Designing a minibinder for methylated-DNA--protein-cysteine methyltransferase

The target is methylated-DNA--protein-cysteine methyltransferase: MQDLTNLKFEEQVYKITKQIPIGKVSTYKLVAETLGRPKAFRAVGQALKKNPYAPAVPCHRVIKSDFSLGGFNGNLSGPFLQKKIELLKSEGVSFLNGKVNSKFVHDFKD

The starting binder is: QSDQEFIDDLVEFYLDGIEEEPSAEEIEFELYLSNDRPVTVRAPRREARAAGSRSALAAFLLRAAVEENKDEDEDVVEYLRRLLRRLRQQ

Backbone model:
Amino acid sequence: MQDLTNLKFEEQVYKITKQIPIGKVSTYKLVAETLGRPKAFRAVGQALKKNPYAPAVPCHRVIKSDFSLGGFNGNLSGPFLQKKIELLKSEGVSFLNGKVNSKFVHDFKD
Amino acid sequence: QSDQEFIDDLVEFYLDGIEEEPSAEEIEFELYLSNDRPVTVRAPRREARAAGSRSALAAFLLRAAVEENKDEDEDVVEYLRRLLRRLRQQ
């Protein structure tokens, strides 16, 4: 069980995101659900955009629920999108038609 | 987070929901104030077409937020009402 008491929302997001292993991805929705705030997935995106701990908190491993790399609040810019693709590929994540295979998804259940 | 930044987030979260959830009759989302207090919003899809301006949409979303949060957090509601009054004076 994850102890998130006494943390601000943004720090809760970073603590959960830090758990995503190299070679895996998760989604804004799964992070929000894991926090117990399933409606806050866009706010998760904002928190990750402001992430001061990259890459130790691996915000590049968080993607959309449709497994595309488009994101909230500016994750769609060309240079930053290309960098996110390159980082994920270097970590062993593969893409088909611009989408990550669901086998790479970390759901925080183990 | 400035007042205008919060208002812009309200509008953008709603419009993202409109685009990403095409069959949803209502768009529901949650965002956070700078003091870490949550604000939940539930607003009908039809307002995306019905609002005559971005400012009108923002005012509607602030009223929806007041209604959704009025039994949860009086300080949040007071802040939201203050923002609504500022928009109405413009």

None of these binders has been made or tested, so all structures and binding outcomes are computed predictions.

1. What do the binder swaps Phe13→Ser/Glu28→Ser, in helix 1 and strand 1, do? Prediction: The model finds binding less likely. Phe13 lies against target Arg42, Ala43 and Gln46, while Glu28 forms a salt bridge with target Lys39. Serine offers neither bulk nor charge, so either loss could matter. The starting design remains the parent sequence.

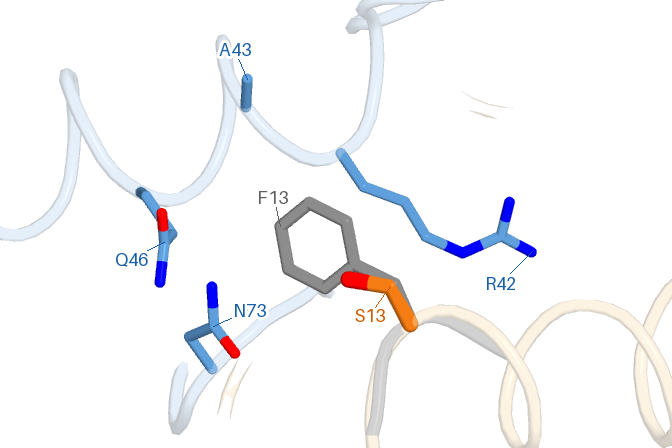
Phe13→Ser overlaid on the parent's pose, with the old side chain gray, the new one orange and target Arg42, Ala43, Gln46 and Asn73 blue. These views use one predicted model apiece and draw its polar contacts as dashes; the text follows the consensus of the predictions, so the two can differ.

2. How does Glu20→Lys/Tyr32→Met, also in helix 1 and strand 1, fare? Prediction: This variant is less likely to bind. Glu20 pairs with target Arg42, which lysine could repel. Tyr32 rests on target Phe9 and Ala43 and hydrogen-bonds to target Arg37, and methionine lacks its ring and hydroxyl. The new contacts are uncertain.

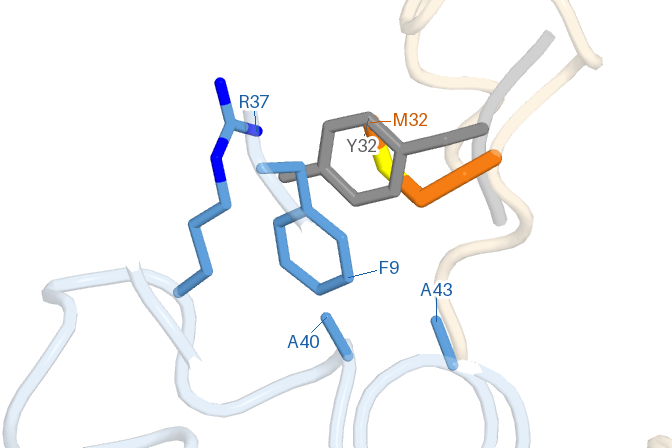
Tyr32→Met beside target Phe9, Arg37, Ala40 and Ala43.

3. What about Tyr14→Phe/Pro38→Ala, in helix 1 and strand 2? Prediction: Binding becomes less likely. Tyr14 has no lasting contact with the target, and Pro38 only grazes target Arg37. The variant cannot be placed reliably, and these contacts do not explain the decline.

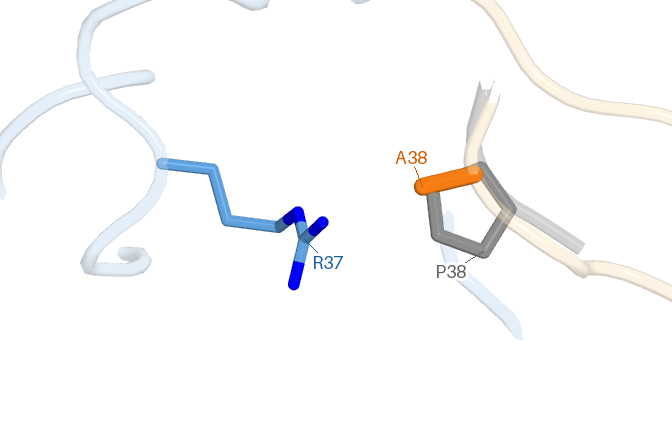
Pro38→Ala near target Arg37.

4. What follows from Asp9→Tyr/Tyr32→Trp? Prediction: The design is much less likely to bind. Asp9, in helix 1, hydrogen-bonds to target Gln46 in the parent sequence. Both replacements are bulkier, and tryptophan has no hydroxyl to offer target Arg37. Crowding or lost hydrogen bonds may be responsible, though no dependable pose emerges.

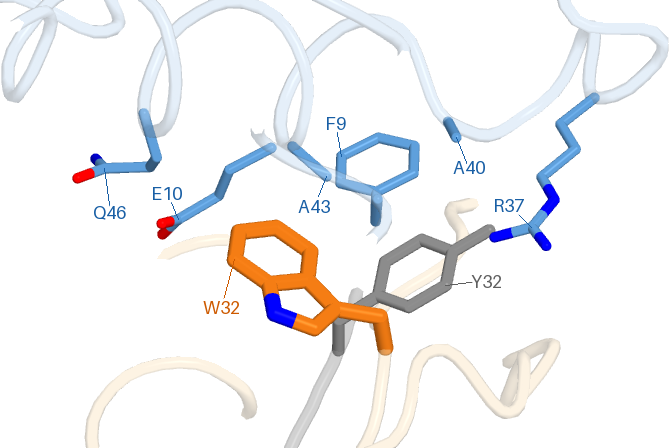
Tyr32→Trp among target residues including Phe9, Arg37 and Ala43.

5. Does Glu20→Ile/Tyr32→Arg help or hurt? Prediction: By the model, binding is far less likely. Isoleucine cannot form a salt bridge with target Arg42, and the new arginine would replace an aromatic ring with a positive charge near target Arg37. Repulsion is plausible, but the arrangement is unresolved.

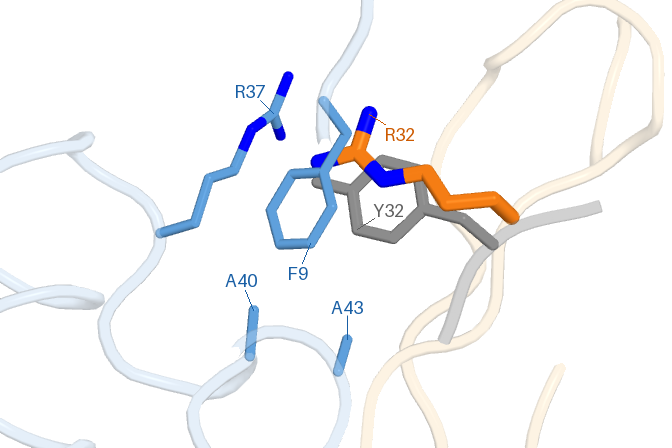
Tyr32→Arg with target Phe9, Arg37, Ala40 and Ala43.

6. What happens with Glu20→Asp/Phe29→Trp? Prediction: The pair makes binding less likely. Aspartate keeps the charge but has less reach toward target Arg42. Phe29, in strand 1, merely brushes target Lys39, and a larger ring might disturb the strand. Without a reliable pose, both ideas are tentative.

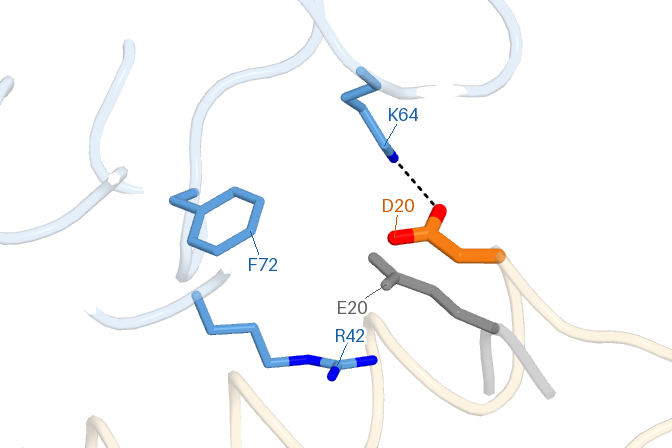
Glu20→Asp near target Arg42, Lys64 and Phe72.

7. How does the binder respond to Thr40→Gln/Glu78→Arg, in strand 2 and helix 4? Prediction: It is more likely to bind and becomes the parent sequence. Thr40 skims target Lys39, Gln40 skims target Arg37 as well, and position 78 has no steady contact either way. Elsewhere, binder Asp16 gains a salt bridge to target Arg42 as Glu20 loses its own, and Tyr32 settles against target Arg37. The benefit may therefore be indirect.

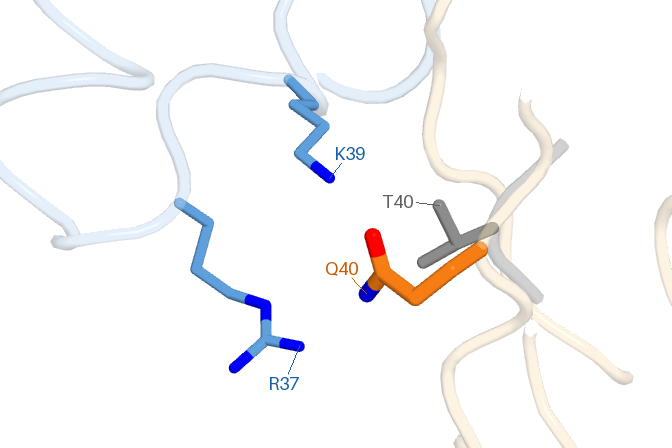
Thr40→Gln beside target Arg37 and Lys39.

8. What comes of Leu33→Asp/Arg49→Ala, in strand 1 and helix 2? Prediction: Binding is more likely, and both swaps are carried forward. Neither position engages the target before or after, and binder Tyr32 loses its packing against target Arg37, so contacts do not explain the gain. Both swaps make the binder more negative, which might suit this positively charged site.

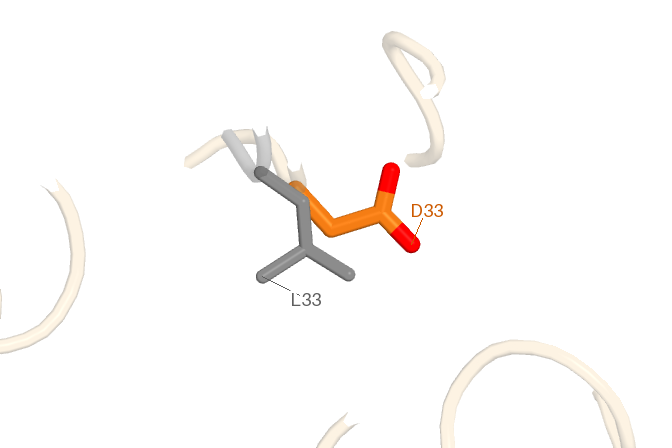
Leu33→Asp, with no target residue close enough to draw.

9. How does Phe13→Met/Asp36→Tyr compare with the new parent sequence? Prediction: It is far less likely to bind. Asp36, in strand 2, sits against target Lys8 and Phe9 and hydrogen-bonds to the latter's backbone. Tyrosine may be too large there, while methionine removes the ring lying on target Arg42, Ala43 and Gln46. The model cannot place the variant with confidence.

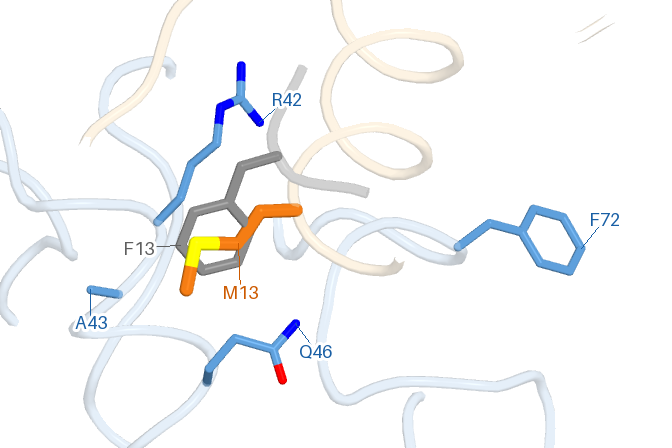
Phe13→Met with target Arg42, Ala43, Gln46 and Phe72.

10. What is the effect of Phe13→Pro/Glu30→Asp, in helix 1 and strand 1? Prediction: Binding becomes much less likely. Pro13 still touches target Arg42 and Gln46 but loses Ala43, and proline tends to disrupt helices. Asp30 keeps the backbone hydrogen bond to target Lys39 but loses the salt bridge to target Arg37, perhaps for lack of reach. The binder shifts, separating its Asp16 from target Arg42, and new links such as Asp9 to target Lys50 apparently cannot compensate.

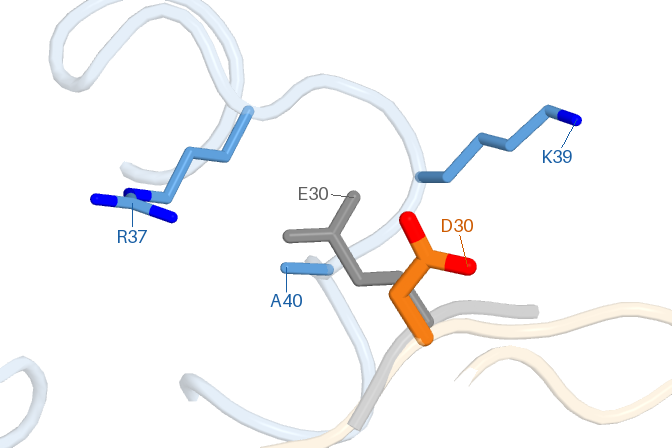
Glu30→Asp beside target Arg37, Lys39 and Ala40.

11. Where does Gln4→Glu/Ile18→Leu, both in helix 1, lead? Prediction: The variant is about as likely to bind, and the parent sequence stays. Neither position holds a target contact before or after. Binder Arg42 no longer sits close to the similarly charged target Lys39, with no evident benefit.

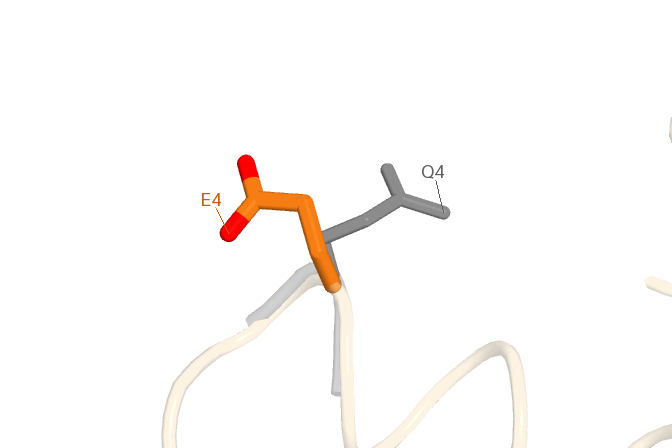
Gln4→Glu, with no target residue within drawing range.

12. What does the model make of Gly17→Glu/Asp36→Glu? Prediction: It rates binding far less likely. Gly17, in helix 1, lightly touches target Arg42 and may leave little room for a side chain. Glu36 keeps its charge, but the extra length could spoil the hydrogen bond to the backbone of target Phe9. No trustworthy pose settles the matter.

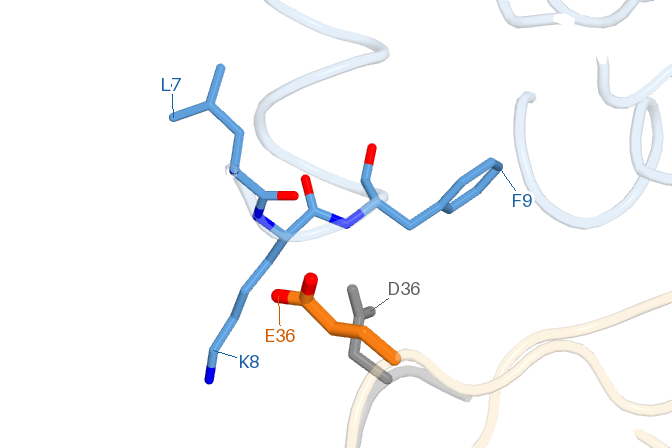
Asp36→Glu overlaid on the parent's pose, near target Leu7, Lys8 and Phe9.

13. How does Glu20→Gln/Leu31→Ala turn out? Prediction: This design is more likely to bind and takes over as the parent sequence. Glu20's salt bridge, by now with target Lys64, fades to a glancing contact, and strand 1 loses Leu31's faint touch on target Ala43. Binder Phe13 gains a backbone hydrogen bond with target Arg42, although Asp36 stops resting on target Phe9. Helix 1 may sit better, but neither swap can be credited alone.

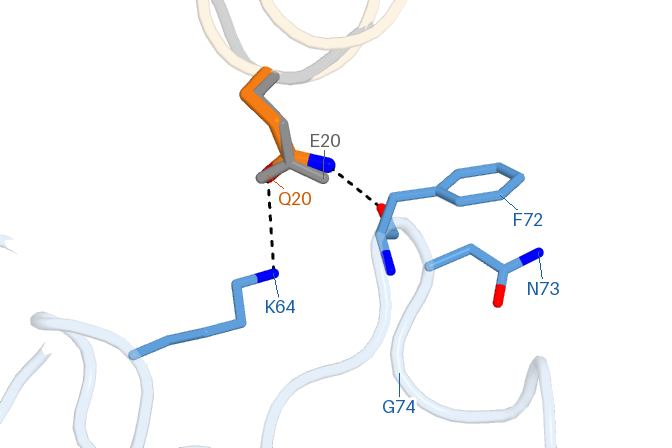
Glu20→Gln near target Lys64, Phe72, Asn73 and Gly74.

14. What results from Phe29→Gln/Tyr32→Trp, both in strand 1? Prediction: Binding is much less likely. Phe29 has only marginal contact with target Lys39 and Arg42, whereas Tyr32 engages target Phe9, Ala43 and Arg37. The new contacts are uncertain, but together with round 4 this suggests that tryptophan is a poor substitute.

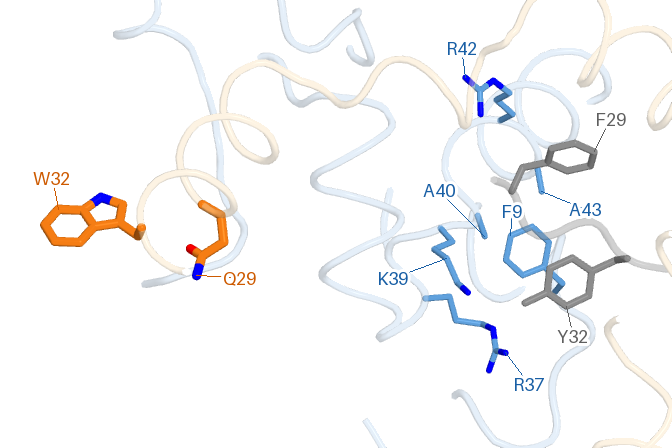
Phe29→Gln/Tyr32→Trp overlaid on the parent's pose, with target residues including Phe9, Arg37, Lys39 and Arg42.

15. And Asp9→Ala/Phe13→Met? Prediction: The model considers this variant less likely to bind. Ala9 cannot keep the hydrogen bond to target Gln46. Met13 covers the same target residues as Phe13 but loses the backbone hydrogen bond with target Arg42. Binder Glu12 picks up target Gln46 and Lys49, seemingly without making up the difference.

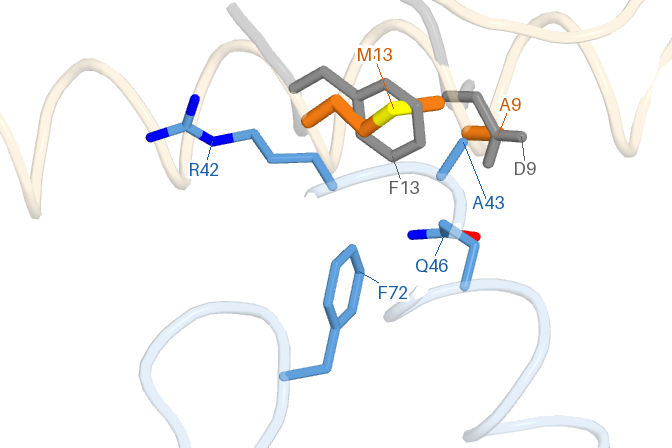
Asp9→Ala/Phe13→Met beside target Arg42, Ala43, Gln46 and Phe72.

16. What does Glu21→Thr/Tyr32→Leu bring? Prediction: The design is far less likely to bind. Glu21, in the loop after helix 1, forms a salt bridge with target Arg42 that threonine cannot. Leucine is hydrophobic but cannot reproduce tyrosine's hydrogen bond to target Arg37. Either loss could contribute, and the pose is unresolved.

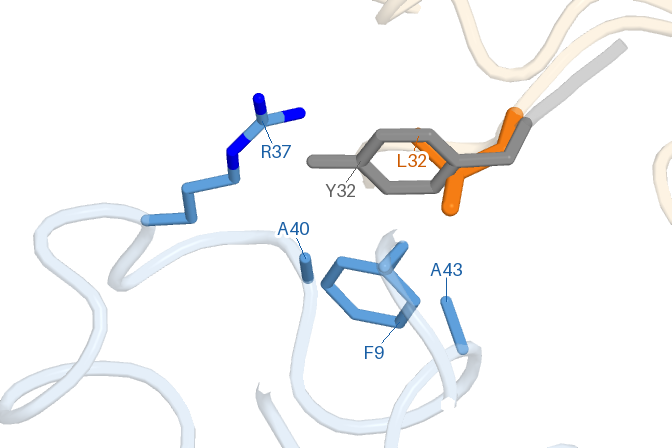
Tyr32→Leu with target Phe9, Arg37, Ala40 and Ala43.

The best design comes from round 13 and carries Glu20→Gln/Leu31→Ala/Leu33→Asp/Thr40→Gln/Arg49→Ala/Glu78→Arg. Its interface is confidently predicted, and by the model it is far more likely to bind than the starting binder.

Its sequence is: QSDQEFIDDLVEFYLDGIEQEPSAEEIEFEAYDSNDRPVQVRAPRREAAAAGSRSALAAFLLRAAVEENKDEDEDVVRYLRRLLRRLRQQ

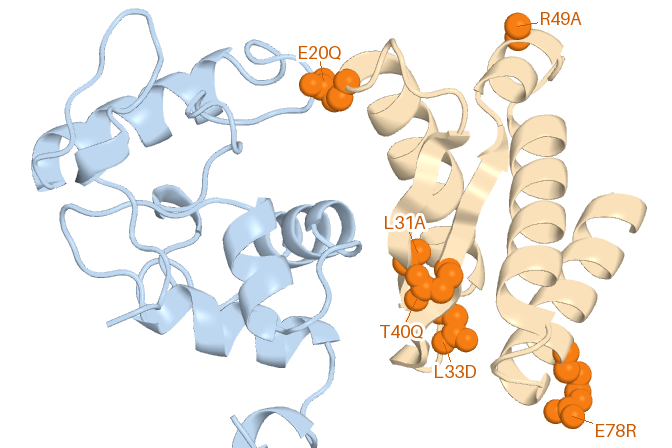
The final complex, with the target pale blue, the binder pale orange and side chains that differ from the start as orange spheres.

The predictions favor a binder that meets this positively charged site with aromatic rings surrounded by acids. On helix 1, Phe13 covers target Arg42, Ala43 and Gln46, and Asp9 hydrogen-bonds to that glutamine. Binder Asp16 and the loop residue Glu21 both pair with target Arg42. On the strands, Glu28 pairs with target Lys39, while Glu30 binds that lysine's backbone and reaches target Arg37. Tyr32 supplies a ring for target Phe9 and Ala43 and a hydrogen bond for target Arg37, against which binder Pro38 also rests. The short Asp36 meets the backbone of target Phe9.

The predictions disfavor replacing binder Phe13 or Tyr32, shortening Glu30 or enlarging Asp36, although paired swaps leave each individual effect uncertain. Binder position 20 need not be acidic, since glutamine is accepted there. The favored changes lie at the edge of the interface or away from it, leaving the central rings and acids in place.